# Reading a nanobody interface with Bgt-50243

The target, Bgt-50243 from Blumeria graminis (possibly one domain of the protein): MNRNFSFECPTGNEFTKAELLQKVLFAKQFIRPDKPDKQYPDRFVHFGYDIPGELWYYPMAEGPGPHDFVIFNINNRIVGVNSRVLSRPGDDIILPCKFTYVNW

The starting nanobody: QVQLQESGGGLVQAGGSLRLSCAASGITSSNNVMAWYRQTPGKQRERIAIITNMGYINYVDSVKGRFTISRDDAKNTMYLQMNSLIPEDTAVYYCNLIILRKRSAEEFWGRGTQVTVSS

Here is the predicted structure of the unmutated complex.
């Protein structure tokens, strides 16, 4: 879909298509066959998406606290944005951000 | 100071229904997430339903189609409608609230309410 869009997150942040794509293009530079697990961009293995192919996720900001993550594939497709709002042993609370088509 | 008060628990026969309520007081931010957890003796507390102020709702498979979570933001109250109850639903049910701030998240719990489903 070539329409403009945004995501509105439980963290209170909003991300435009352009912001997300810029982050995806930056993050792709670090994807390598020998990349260690648990370093960003990291492989996304979440059963909430039924999209074929390898998915990756990358934080939209650095630092402590709740984080928003863009989820993408190698072809620059933005699959979604998730917020990690709380993390605890064995139970991370990860919530989807709301997708909206927008007019410019 | 945030406080959560559950109500609506009790004893019910299999196939019956209960409606749980969680009244929240002291909330200072509309940016929050509420959930229902349950715990049986000897097991870890399980999140069974979650609802955000933006309308996202999710359930674990074992309750999907039988339980309905909702919230009334004007009353700062969350509900759990539990239908078609089975003995496996017997547990203490806890209200959970996460208040989201710019650089932190703060979590609150209710004291729990017992639900017992007899066969």
């Amino acid at each position: 879909m070539n329409r403009n869009f945004s995501f509105e997150c439980p963290t209170g942040n909003e991300f435009t298509k352009a912001e997300l794509l810029q982050k995806v293009l930056f993050a792709k530079q670090f994807i390598r066959p020998d990349k260690p697990d648990k370093q960003y961009p990291d492989r996304f293995v979440h059963f909430g998406y039924d999209i074929p192919g390898e998915l990756w996720y990358y934080p939209m900001a650095e630092g402590p606290g709740p984080h928003d993550f863009v989820i993408f594939n190698i072809n620059n497709r933005i699959v979604g944005v998730n917020s990690r709002v709380l993390s605890r042993p064995g139970d991370d609370i990860i919530l989807p951000c709301k997708f909206t088509y927008v007019n410019w | 100071q945030v406080q959560l008060q559950e109500s609506g628990g009790g004893l019910v026969q299999a196939g019956g229904s209960l409606r749980l309520s969680c009244a929240a007081s002291g909330i200072t931010s509309s940016n929050n997430v509420m959930a229902w957890y349950r715990q049986t003796p000897g097991k870890q507390r399980e999140r069974i339903a979650i609802i955000t102020n933006m309308g996202y709702i999710n359930y674990v498979d074992s309750v999907k189609g039988r339980f309905t979570i909702s919230r009334d933001d004007a009353k700062n109250t969350m509900y759990l409608q539990m239908n078609s109850l089975i003995p496996e639903d017997t547990a203490v049910y806890y209200c959970n609230l996460i208040i989201l701030r710019k650089r932190s998240a703060e979590e609150f719990w209710g004291r729990g309410t017992q639900v017992t489903v007899s066969s």

The site combines strand residues of the target (Glu8, Cys9, Val85, Leu86, Arg88, Ile93, Leu95, Pro96 and Lys98) with loop residues (Pro10, Thr11, Pro64, Gly65, Pro66 and Cys97). Much of it is nonpolar, with a few charged side chains. Numbering is sequential along each chain and follows no antibody scheme.

Every structure and binding effect described here is computed, and none is measured. Each variant makes substitutions in the incumbent, the best nanobody so far, and is compared with it. Substitutions carry forward only when a variant becomes the incumbent.

## CDR2 and CDR3 along the target's strands

What happens when I50R and Y56V are made together in CDR2?

Prediction: The pair is computed to be strongly unfavorable. In the starting design, Ile50 and Tyr56 both lie against the target's Leu95, and Tyr56 also covers Pro96. The variant has no reliable binding pose. Adding a charge and removing a ring could each spoil this nonpolar patch, but their effects cannot be separated.

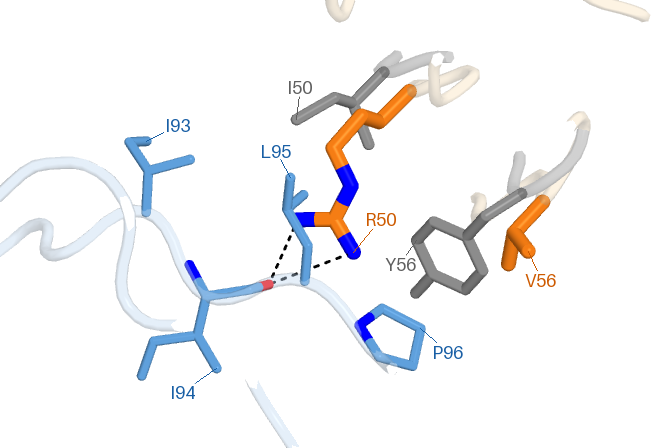
I50R and Y56V near target Leu95 and Pro96, with old side chains in gray, new ones in orange and target residues in blue. Only one of the repeated predictions is pictured each time, with dashes for its possible hydrogen bonds; only those that persist from model to model count as bonds in the text.

How does E107Y, in CDR3, fare?

Prediction: It is computed to be highly unfavorable. Glu107 rests against the target's Leu86 and forms a salt bridge with Arg88. With tyrosine, the model cannot place the binder confidently. A bulky, neutral ring cannot supply the negative charge, which probably matters here.

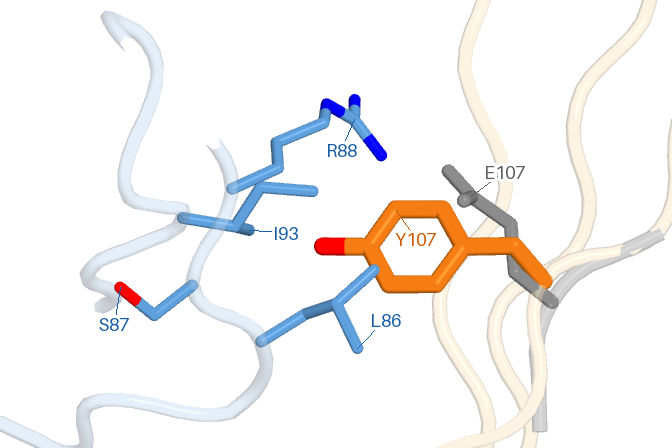
E107Y, overlaid on the incumbent's pose, beside target Leu86 and Arg88.

## Around the target's Pro10

What does M54I do in CDR2?

Prediction: This substitution is computed to be favorable, and the variant becomes the incumbent. Met54 lies against the target's Glu8, Cys9 and Lys98, whereas Ile54 meets Glu8, Cys9, Pro10 and Cys97. A compact, branched side chain may fit this surface better than flexible methionine. Elsewhere, the binder's Asn31 gains contact with target Thr11, while framework Arg47 loses its salt bridge to target Asp91.

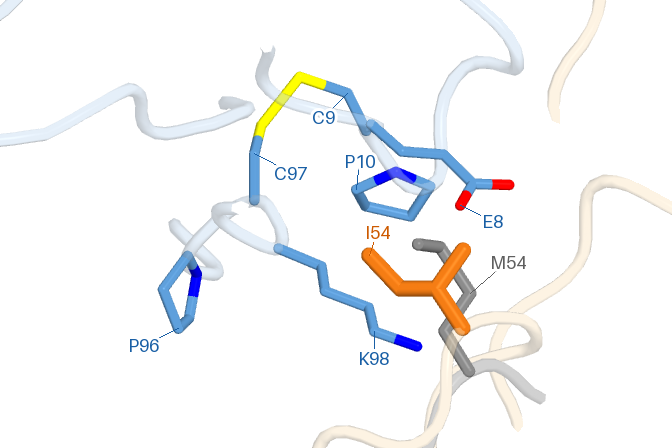
M54I among target Glu8, Cys9, Pro10, Cys97 and Lys98.

What about N53G, next door?

Prediction: The change is computed to be neutral, so the incumbent stays. Asn53 only grazes the target's Pro10, and glycine makes no lasting contact. The binder's Thr52 picks up Pro10, while its Asn31 leaves target Thr11. In this design, the side chain at 53 seems to contribute little.

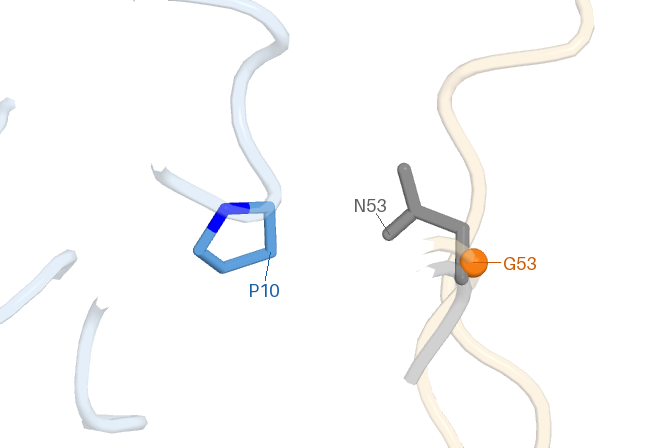
N53G beside target Pro10.

How do V33M in CDR1 and N53S in CDR2 work together?

Prediction: Their joint effect is computed to be very unfavorable. Val33 sits against the target's Leu95, and Asn53 brushes Pro10, but the variant yields no dependable pose. Since glycine is tolerated at 53, crowding by the longer Met33 is the likelier cause, although it is not tested alone.

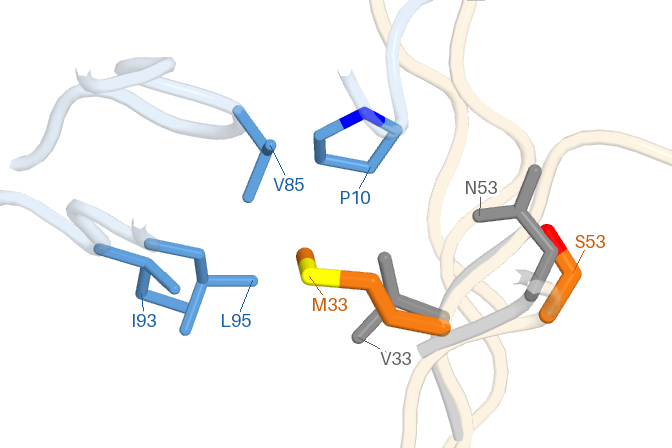
V33M and N53S, overlaid on the incumbent's pose, near target Pro10 and Leu95.

What follows from I54D in CDR2?

Prediction: Aspartate is computed to be unfavorable. It keeps none of Ile54's packing against the target's Glu8, Cys9, Pro10 and Cys97, and the binder's Val33 and Ile50 come away from target Leu95. New polar contacts, including those from framework Tyr37 and Arg47 to target Asp91, do not compensate. A short, charged side chain probably suits neither the nonpolar surface nor the nearby Glu8.

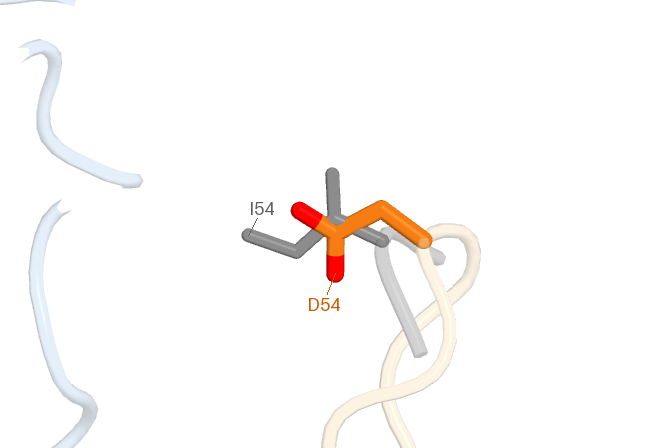
I54D, with the old binder overlaid on the new pose and no target residue close enough to be drawn.

## CDR3 and the target's loops

What is the effect of L100Y in CDR3?

Prediction: Tyrosine here is computed to be sharply unfavorable. The incumbent's Leu100 nestles among the target's Pro10, Thr11, Pro66 and Val85. No trustworthy pose emerges with Tyr100, suggesting that the space cannot take a long, rigid ring.

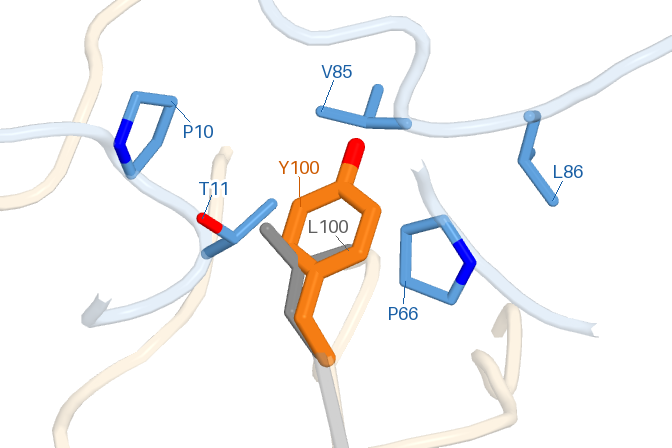
L100Y, overlaid on the incumbent's pose, among target Pro10, Thr11, Pro66 and Val85.

And K102L, further along CDR3?

Prediction: This variant is computed to be strongly unfavorable. Lys102 only skims the target's Pro64 and Pro66, yet leucine leaves the binding pose uncertain. Such light contacts do not explain so large an effect.

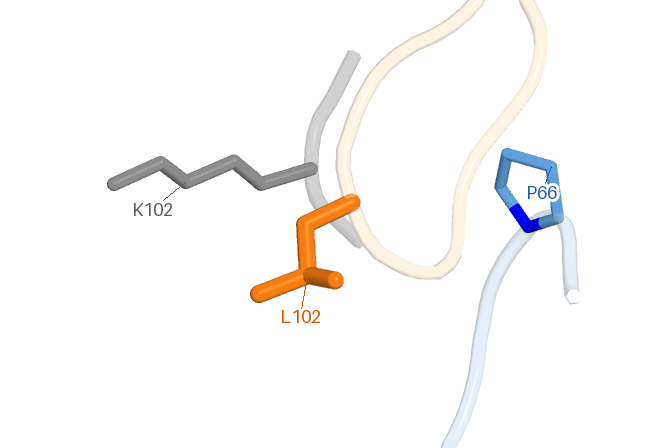
K102L, overlaid on the incumbent's pose, near target Pro66.

What does the neighboring R103W bring?

Prediction: The result is computed to be highly unfavorable. Arg103 has only glancing contact with the target's Pro64, Gly65 and Pro66, and the tryptophan variant cannot be placed with confidence. Again the contacts offer little explanation, though a large hydrophobic ring might alter the loop's shape.

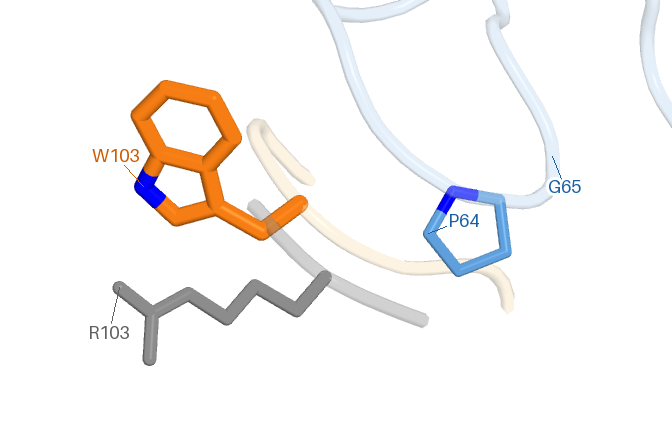
R103W near target Pro64 and Gly65.

## The Pro10 and Leu86 sides of the site

What comes of combining N53P in CDR2 with I98N in CDR3?

Prediction: The combination is computed to be very unfavorable. Asn53 is at the fringe of the target's Pro10, while Ile98 presses against Leu86. No reliable pose remains. Proline could distort CDR2, and asparagine puts a polar amide against a hydrophobic partner, so either may be responsible.

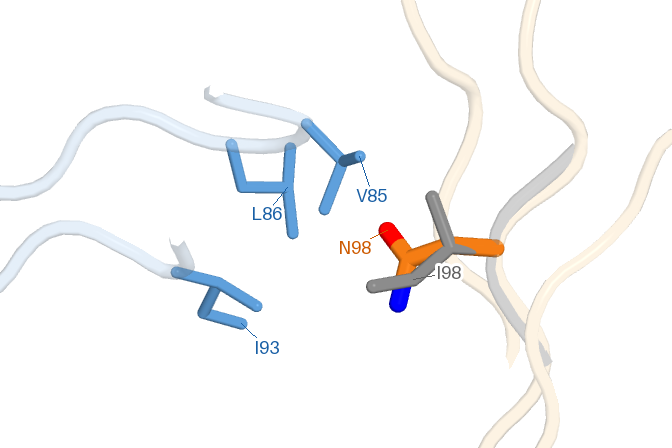
I98N, overlaid on the incumbent's pose, near target Val85, Leu86 and Ile93.

How does I54F, in CDR2, compare with the incumbent?

Prediction: Phenylalanine is computed to be unfavorable. It keeps contact with the target's Pro10 but gives up Glu8, Cys9 and Cys97. The binder's Tyr37 and Arg47 gain polar contacts with target Asp91, and its Asn31 trades Thr11 for a hydrogen bond to the Pro10 backbone. Hydrophobicity alone seems insufficient at 54, where shape also appears to count.

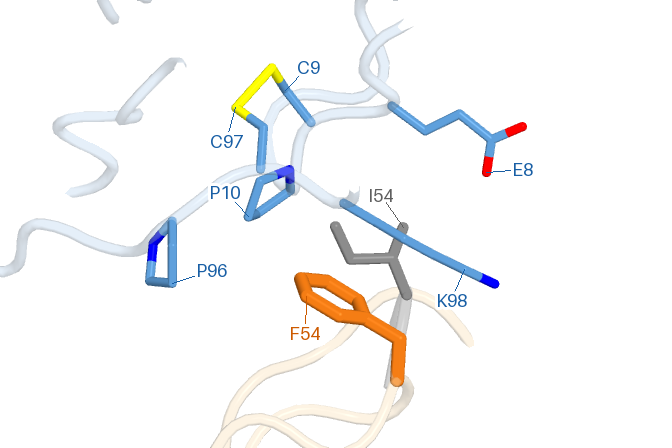
I54F beside target Glu8, Cys9, Pro10 and Cys97.

What if CDR3 carries both L100Y and E107S?

Prediction: Together they are computed to be strongly unfavorable. The variant replaces both the leucine among the target's Pro10, Thr11, Pro66 and Val85 and the glutamate paired with Arg88, and it has no dependable pose. L100Y does comparable harm alone, so this says little about serine at 107.

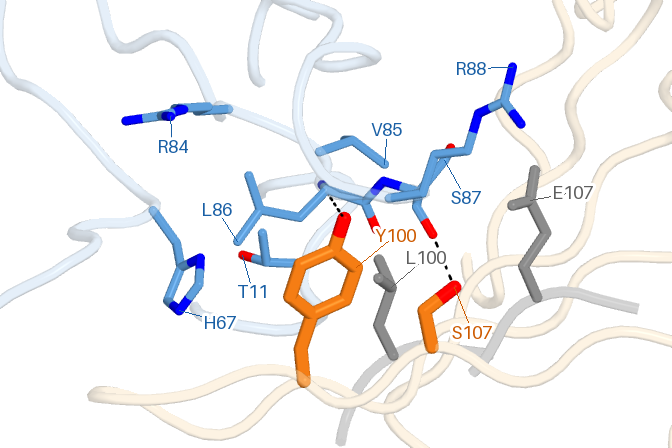
L100Y and E107S near target Thr11, Val85, Leu86 and Arg88.

What does L100W do in CDR3?

Prediction: Tryptophan is computed to be markedly unfavorable, by a wide margin. Leucine's packing among the target's Pro10, Thr11, Pro66 and Val85 gives way to an uncertain pose. Taken with tyrosine, this points to limited room at 100.

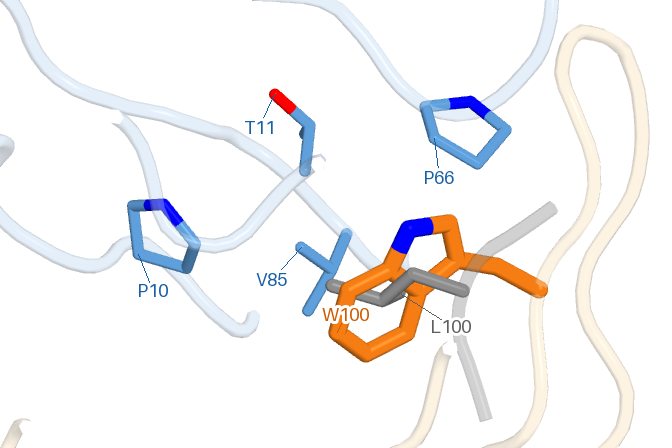
L100W among target Pro10, Thr11, Pro66 and Val85.

## The CDRs around the target's Pro10 and Pro66

How do N31I in CDR1 and R101H in CDR3 fare as a pair?

Prediction: The pair is computed to be favorable, and both substitutions join M54I in the new incumbent. Ile31 lacks Asn31's contact with the target's Thr11, and His101 grazes Pro66 just as arginine does.

The gains lie elsewhere. The binder's Asn32 and Asn53 now form hydrogen bonds to the backbone of target Pro10, and Thr52 settles against that proline as Leu100 leaves it. The benefit may come from this rearrangement, but neither substitution can be credited alone.

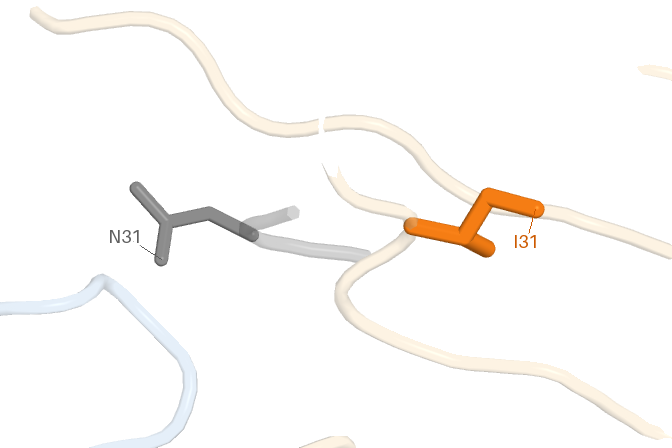
N31I, with the old binder overlaid on the new pose and no target residue close enough to be drawn.

What happens with N53T in CDR2 and L100Q in CDR3?

Prediction: This variant is computed to be highly unfavorable. Asn53 now both touches the target's Pro10 and bonds to its backbone, while Leu100 lies against Thr11, Pro66 and Val85. The model finds no convincing pose. Threonine may miss the hydrogen bond, glutamine may be too polar for its surroundings, or both.

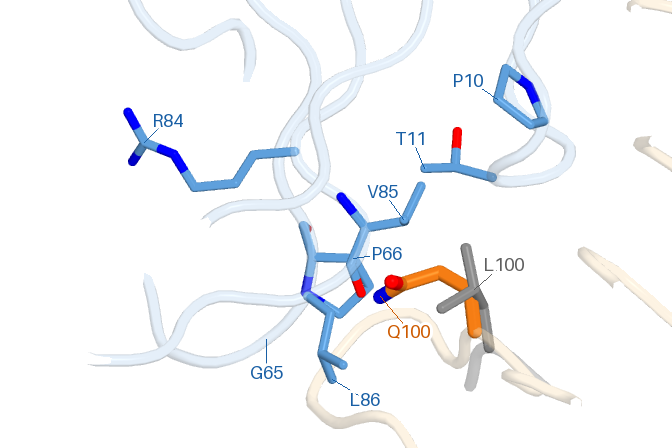
L100Q, overlaid on the incumbent's pose, near target Thr11, Pro66 and Val85.

What is the effect of I54Q in CDR2?

Prediction: Glutamine is computed to be strongly unfavorable. Ile54 in this incumbent spans the target's Glu8, Cys9, Pro10, Cys97 and Lys98, but Gln54 retains only Cys9. The binder's Asn53 also loses its hold on target Pro10, and a restored salt bridge from Arg47 to target Asp91 does not make up for it. The polar amide probably packs poorly here and unsettles its neighbor.

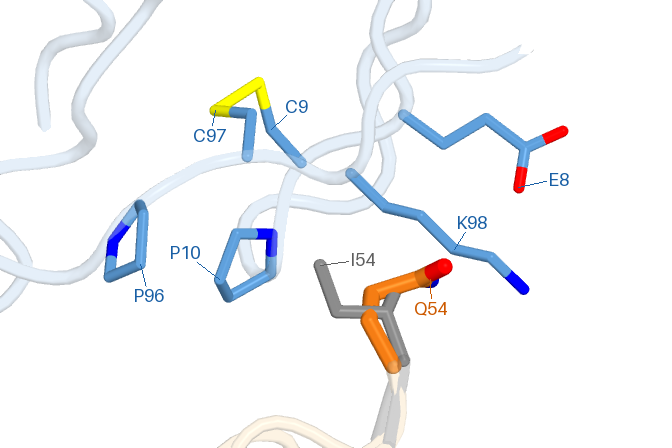
I54Q beside target Glu8, Cys9, Pro10, Cys97 and Lys98.

How does L100V, in CDR3, compare?

Prediction: Valine is computed to make little difference, and the incumbent keeps leucine. Val100 reaches the same target residues, Thr11, Pro66 and Val85, while the binder's Ile98 adds contact with target Ile93. A somewhat smaller aliphatic side chain appears to serve about equally well.

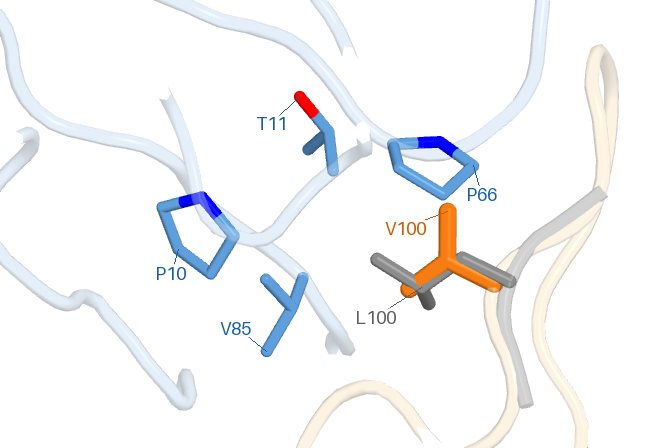
L100V among target Thr11, Pro66 and Val85.

What results from Y56R in CDR2 together with L100D in CDR3?

Prediction: The outcome is computed to be very unfavorable. Tyr56 covers the target's Leu95 and Pro96, and Leu100 meets Thr11, Pro66 and Val85. With both replaced, there is no reliable pose. Each substitution brings a charge to a largely nonpolar patch, a plausible cost that cannot be apportioned between them.

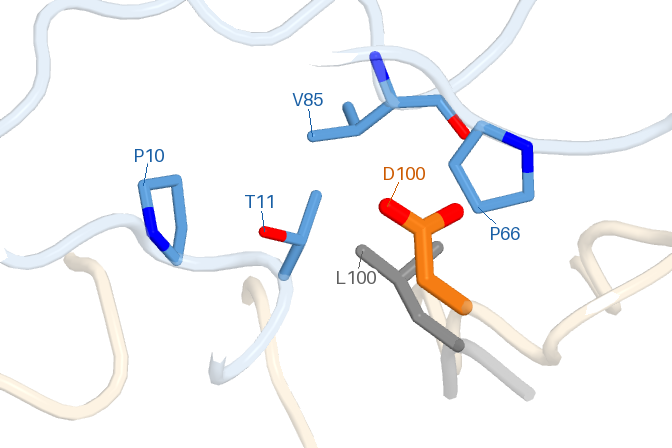
L100D, overlaid on the incumbent's pose, near target Thr11, Pro66 and Val85.

What about I54Y in CDR2 with H101V in CDR3?

Prediction: These substitutions are computed to be strongly unfavorable. Of Ile54's partners on the target, Tyr54 keeps only Pro10, and the binder's Asn53 loses both its packing and its hydrogen bond there. Val101 drops histidine's faint contact with target Pro66. The resemblance to I54F suggests that the ring fits poorly, though H101V may contribute.

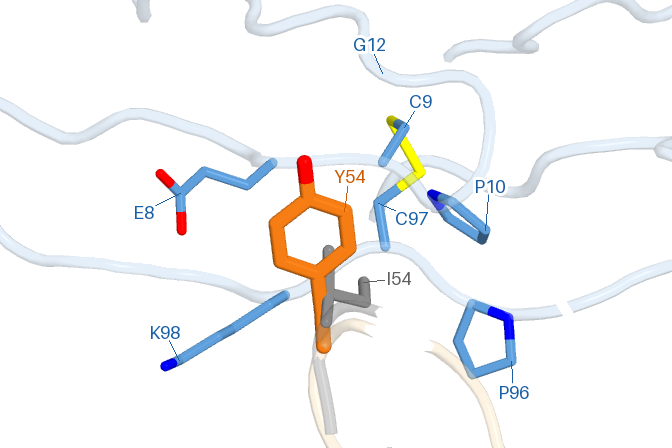
I54Y beside target Glu8, Cys9, Pro10, Cys97 and Lys98.

## The whole interface

The best design carries N31I, M54I and R101H. It is computed to be far more favorable than the starting nanobody, with moderate confidence in its predicted interface.

Its sequence: QVQLQESGGGLVQAGGSLRLSCAASGITSSINVMAWYRQTPGKQRERIAIITNIGYINYVDSVKGRFTISRDDAKNTMYLQMNSLIPEDTAVYYCNLIILHKRSAEEFWGRGTQVTVSS

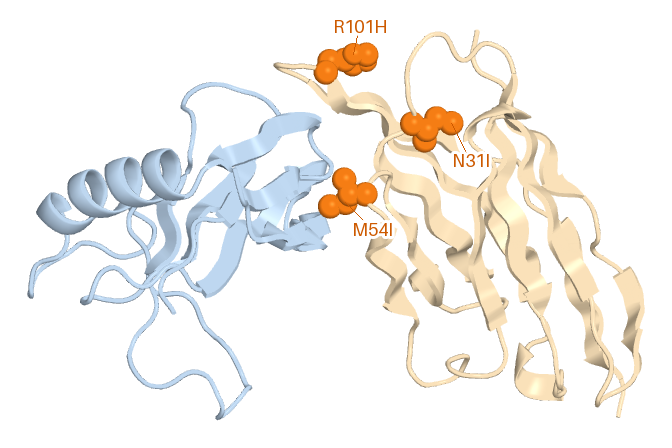
The final complex, with the target in pale blue, the binder in pale orange and side chains that differ from the start as orange spheres.

## What this target wants from a binder

The predictions favor compact aliphatic side chains at binder positions 54 and 100. Isoleucine suits 54, against the target's Glu8, Cys9, Pro10, Cys97 and Lys98. Leucine or valine suits 100, against Thr11, Pro66 and Val85. Aromatic, polar and charged replacements are disfavored at both, although the polar and charged ones at 100 appear only in pairs.

They also favor keeping the binder's Val33, Ile50 and Tyr56 over target Leu95, and Ile98 against Leu86, though this evidence likewise comes from paired substitutions. Binder Glu107 supplies a negative charge for target Arg88. Around target Pro10, the favored arrangement has the binder's Thr52 packing against it and Asn32 and Asn53 bonding to its backbone.

The predictions argue against trading packing at 54 for framework contacts with target Asp91. They also discourage hydrophobic replacements for the binder's Lys102 and Arg103, even though both make little contact with the target.